# Designing a minibinder for the hnRNP M RRM domain

The target is an RRM domain of human heterogeneous nuclear ribonucleoprotein M (hnRNP M).

Target sequence: STVFVANLDYKVGWKKLKEVFSMAGVVVRADILEDKDGKSRGIGTVTFEQSIEAVQAISMFNGQLLFDRPMHVKMDER

Starting binder: SQELRDTKALLELLPRGVAQFEARYGRQVKRIAASGDKEGMRKLLARGAKNARRFARIHKELVERIERLEAQ

A model of the two together, with the target as the first chain:
């Protein structure tokens, strides 16, 4: 029930990610992946309460602009 | 501003999220009602209420944010 989100502007923190993706479902957890220096990798994950919500999130947000960058959203297969 | 554009875009997407939820919810209501599953119906109604509150909160927050940003 988790989506993988890429091509994020580095200003996008977990709070913004959760806010945006809450439109598709109940967000249990949102994370921004960081490198060893604590800098954003432009990648995050969003876990929903139900798997159908993750499918809806892909439909709603893949290709959608956030801070003028199109988000790349796909199902986290694992 | 960038924040204002992003916030307006999110507000414009909200009806799609509502519509998707309502379509799915309606199908679930029909299925559970046909089965007679009393516990399933109780859980489904609770989920409906939770989601209605989520949409209302998101709507309010986005509208208020737009108002604040336009007042700057």
């Amino acid at each position: 029930s988790t989506v993988f989100v890429a091509n994020l502007d580095y200003k996008v923190g977990w709070k913004k990610l959760k806010e945006v993706f809450s439109m598709a479902g109940v967000v249990v957890r949102a994370d921004i992946l960081e490198d060893k220096d604590g800098k954003s990798r432009g990648i995050g994950t969003v876990t929903f309460e139900q798997s159908i919500e993750a499918v809806q999130a892909i439909s709603m947000f893949n290709g959608q602009l956030l801070f003028d960058r199109p988000m790349h959203v796909k199902m986290d297969e694992r | 501003s960038q924040e204002l554009r992003d916030t307006k875009a999110l507000l414009e997407l909200l009806p799609r999220g509502v519509a998707q939820f309502e379509a799915r919810y309606g199908r679930q209501v029909k299925r559970i009602a046909a089965s007679g599953d009393k516990e399933g119906m109780r859980k489904l109604l609770a989920r409906g209420a939770k989601n209605a509150r989520r949409f209302a909160r998101i709507h309010k927050e986005l509208v208020e944010r737009i108002e604040r940003l336009e007042a700057q």

All structures and binding effects described here are predicted by computation, not measured.

## Round 1: L14F/Q20R

In the binder's first helix, L14 rests against target M23 and Q20 against target Q56. With both changed, predicted affinity increases sharply, and this becomes the parent sequence.

The binder shifts position. F14 still meets target M23, while R20 lies along target S59, M60 and Q64 and hydrogen-bonds to the backbone of N62. Binder D6 gains a salt bridge to target K11, and binder R5 loses one to target D68. The new fit may explain the gain, but neither change can be credited alone.

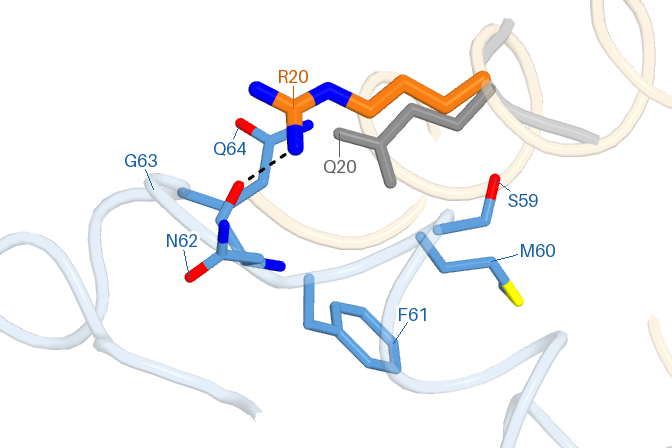
Q20R near target S59 to Q64, with the old binder overlaid on the new pose, the old side chain gray, the new one orange and target residues blue. Each close-up shows one of several predicted models, with close polar atoms joined by dashes; the description keeps to bonds found in a majority of the models.

## Round 2: Q2Y/L13W

Binder Q2 grazes target K11, while L13 nestles among target V20, F61, Q64 and M71. This pair comes out far behind in the prediction and is dropped.

The binder can no longer be placed reliably on the target. Tryptophan is probably too large for leucine's mostly hydrophobic niche, though Q2Y could contribute.

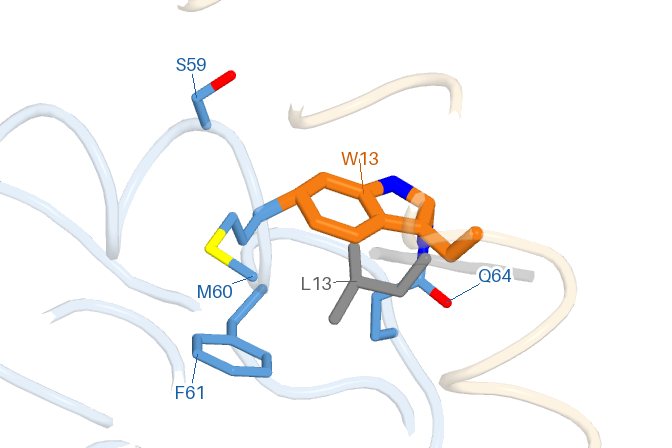
L13W near target S59, M60, F61 and Q64, with the old binder overlaid on the new pose.

## Round 3: G17A/D37S/R47Y

Binder G17 skims target M60, F61 and Q64, loop residue D37 has no stable contact, and R47 in the second helix leans on target I52. Computed binding goes up, and all three changes are kept.

A17 settles against target M60 and F61. Y47 keeps the I52 contact and adds a hydrogen bond to target Q56. Alanine plausibly fills a small gap and steadies the helix, while tyrosine offers both a ring and a hydroxyl. Their separate contributions are unknown.

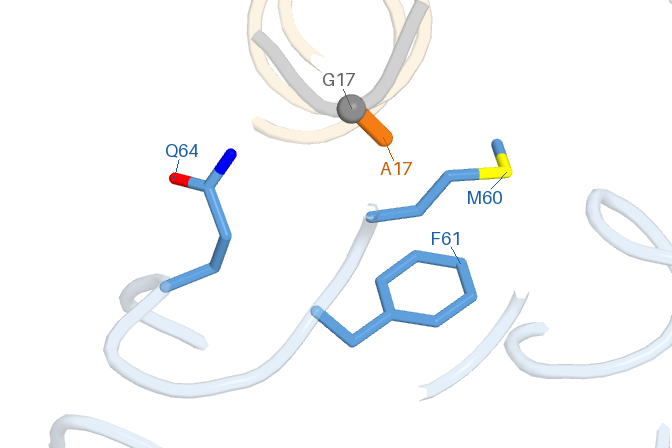
G17A beside target M60, F61 and Q64.

## Round 4: T7S/P15N

Neither T7 nor P15, both in the binder's first helix, touches the target consistently. The result is a slight predicted gain, and both changes join the parent sequence.

The new residues make no steady contact either, so the interface offers no explanation. Removing a proline may let the helix form more regularly.

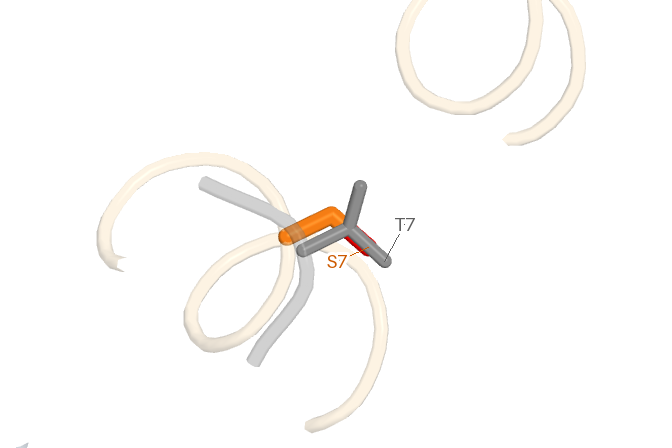
T7S, with no target residue close enough to draw.

## Round 5: Q2E/R16K

Binder Q2 sits at the edge of target K11. Binder R16 hydrogen-bonds to target Q64 and the backbone of L65. Predicted affinity holds level, so the parent sequence stays.

E2 forms a salt bridge with target K11, while K16 retains only its backbone hydrogen bond to target Q64. These effects may cancel, or both may be small.

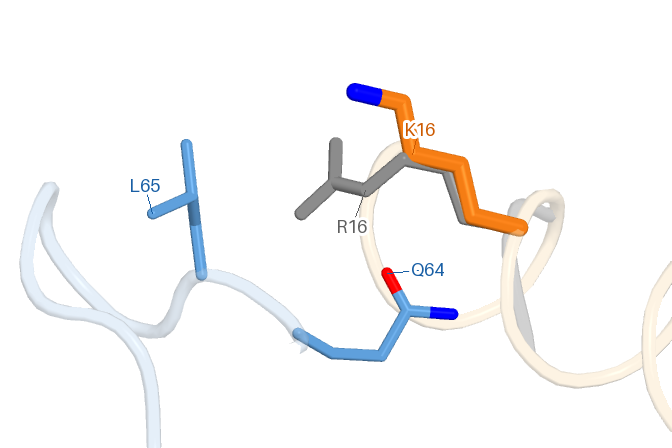
R16K beside target Q64 and L65.

## Round 6: Q2E/F14L/R20V

Binder Q2 brushes target K11, F14 contacts target M23, and R20 reaches target M60, Q64 and the N62 backbone. The combination is predicted to be harmless but no better, and is not kept.

E2 again pairs with target K11, L14 still covers target M23, and V20 makes only glancing contact. Apparently either hydrophobic residue can serve at position 14.

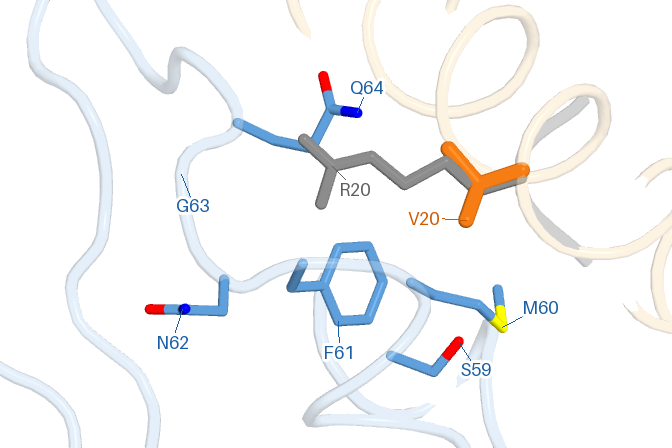
R20V near target S59 to Q64.

## Round 7: F21T/R65L

Binder F21 lies against target Q56 and M60. In the second helix, R65 forms a salt bridge with target E19, close to the positively charged target K16. Computed binding goes down, and the parent sequence stands.

T21 hardly reaches the ring's former partners, and L65 has no lasting contact. Lost hydrophobic cover on target M60, lost charge near E19, or both could be responsible.

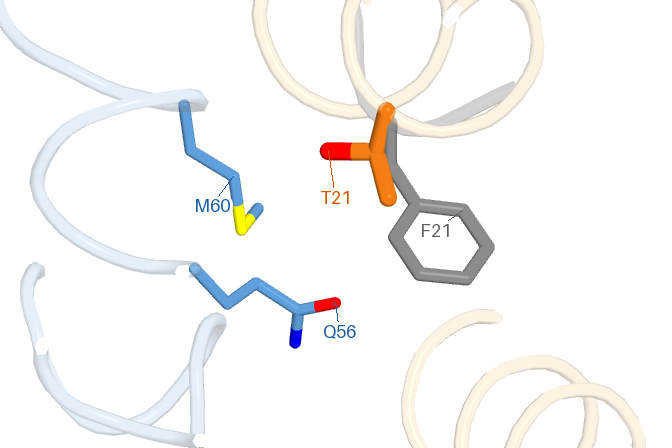
F21T beside target Q56 and M60.

## Round 8: Q2E/R20Q

Binder Q2 lightly touches target K11, and R20 spans target M60, N62 and Q64. The prediction is essentially unchanged, and neither change is adopted.

E2 bridges to target K11, while Q20 keeps only the contact with target M60. Each change from round 1 has now been reversed without clear cost, leaving that large gain hard to assign. Later changes may support the shifted pose, or Q2E may mask a loss.

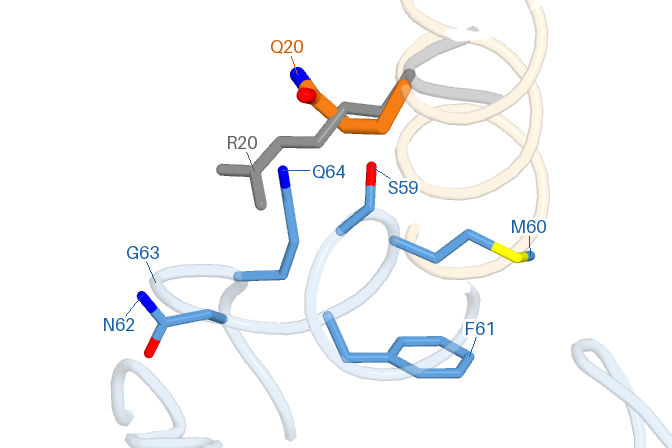
R20Q near target S59 to Q64.

## Round 9: D6L/R65H

Binder D6 pairs with target K11 and touches F67, while binder R65 pairs with target E19. Replacing both is predicted to be harmful, and the variant is set aside.

L6 lies against target K11 and F67, but H65 makes no steady contact. Both salt bridges are gone, and leucine's packing seemingly cannot make up for the missing charged groups.

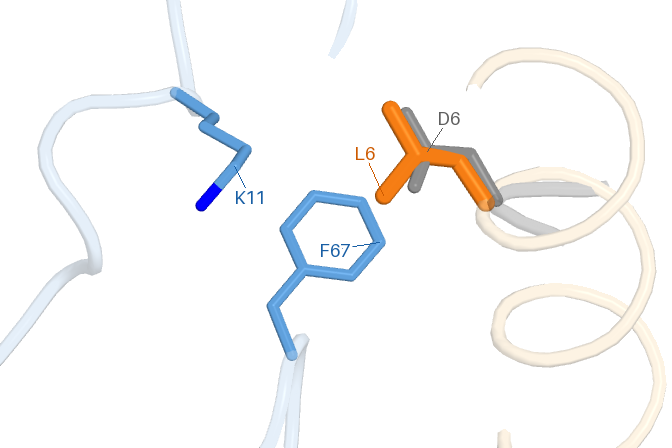
D6L beside target K11 and F67.

## Round 10: D6L/R20P/R54H

Binder D6 contacts target K11 and F67, R20 lies along target M60 and Q64, and R54 rests on target M23 and A24. Predicted affinity decreases, so nothing carries forward.

L6 touches only target F67, P20 scarcely meets the target, and H54 hydrogen-bonds to the backbone of target S22 and M23. Proline within a helix is a likely culprit, since valine and glutamine were tolerated there, but the other changes may share the blame.

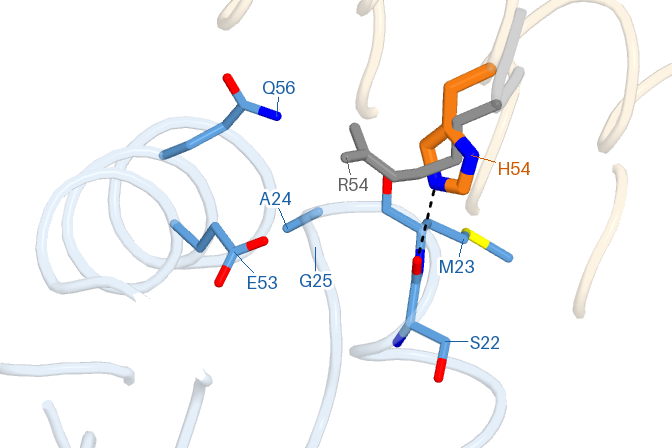
R54H near target S22 to G25, E53 and Q56.

## Round 11: S7A/R16K/L45E

Binder S7 and L45 have no regular target partner, whereas R16 bonds to target Q64 and L65. Computed binding stays about the same, and the parent sequence is retained.

A7 and E45 remain out of contact, and K16 again keeps just the backbone bond to target Q64. With no Q2E to compensate this time, arginine's side-chain hydrogen bonds look dispensable.

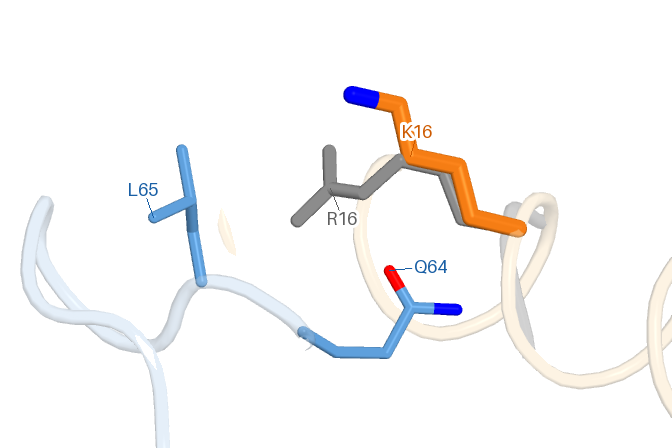
R16K next to target Q64 and L65.

## Round 12: Q2T/R16Y/R65K

Binder Q2 grazes target K11, R16 engages target Q64 and L65, and R65 bridges to target E19. The variant ties with the parent sequence in the prediction and is not kept.

T2 loses contact, and Y16 only brushes target Q64. K65 stays near target K16 but lacks the salt bridge, so that bridge alone seems unlikely to explain rounds 7 and 9. Positive charge at position 65 may matter more, or extra packing by binder L10 may compensate here.

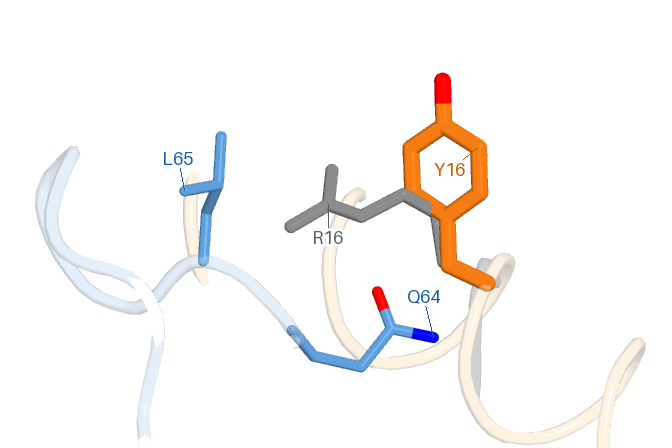
R16Y beside target Q64 and L65.

## Round 13: S7T/H59E

Binder S7 and H59, one on each helix, make no sustained target contact. There is no real predicted gain or loss, and the parent sequence stays.

T7 and E59 do not engage the target either, which probably explains the tolerance.

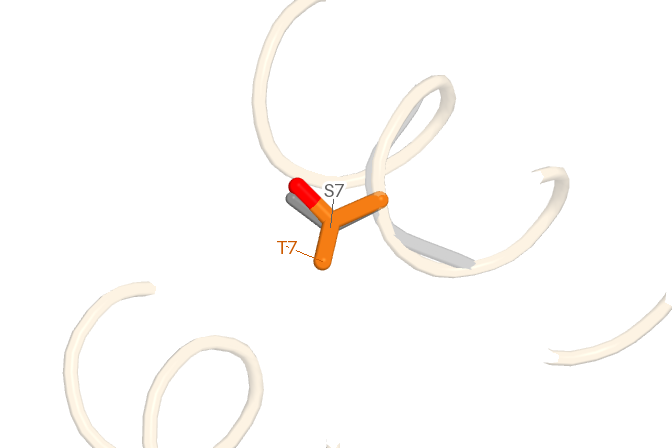
S7T, with no target residue near enough to show.

## Round 14: D6Q/V18L

Binder D6 pairs with target K11 and rests on F67, while V18 just reaches target M60. Predicted affinity barely moves, and the changes are left out.

Q6 keeps the contact with target F67 without the salt bridge, and L18 has no steady partner. This bridge also appears optional. Position 6 may prefer a polar residue, although leucine was never tried alone.

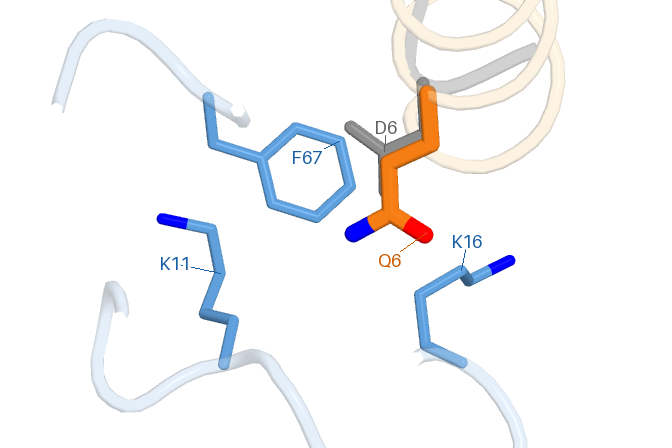
D6Q near target K11, K16 and F67.

## What the target wants

The best design comes from round 4 and carries T7S/L14F/P15N/G17A/Q20R/D37S/R47Y. It comes out far ahead of the starting binder in the prediction, with a confidently modelled interface.

Final binder: SQELRDSKALLELFNRAVARFEARYGRQVKRIAASGSKEGMRKLLAYGAKNARRFARIHKELVERIERLEAQ

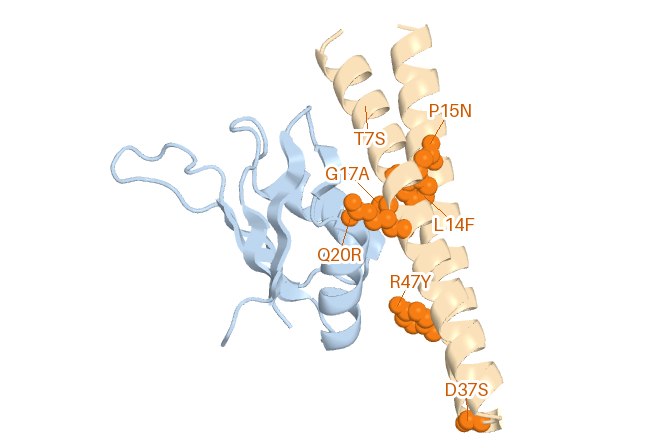
The final complex, with the target pale blue, the binder pale orange and side chains that differ from the start as orange spheres.

The predictions favor a helical face that covers the target's hydrophobic surface around V20, M23, M60 and F61. On the binder, that means leucine at 13, phenylalanine or leucine at 14, a small alanine at 17 and probably a large hydrophobic residue at 21. From the second helix, F55 and I58 cover target M60 and M23, while Y47 rests on target I52 and joins N51 in hydrogen-bonding to target Q56.

The polar edges look more forgiving. Binder positions 2, 16 and 20 accept several side chains, and no tested salt bridge appears essential, though a polar residue at 6 and a positive one at 65 are the safer choices.

Because changes always came in groups, the warnings are inferences too. The predictions argue against tryptophan at 13, proline within the first helix, a smaller residue at 21, and leucine at 6 or 65.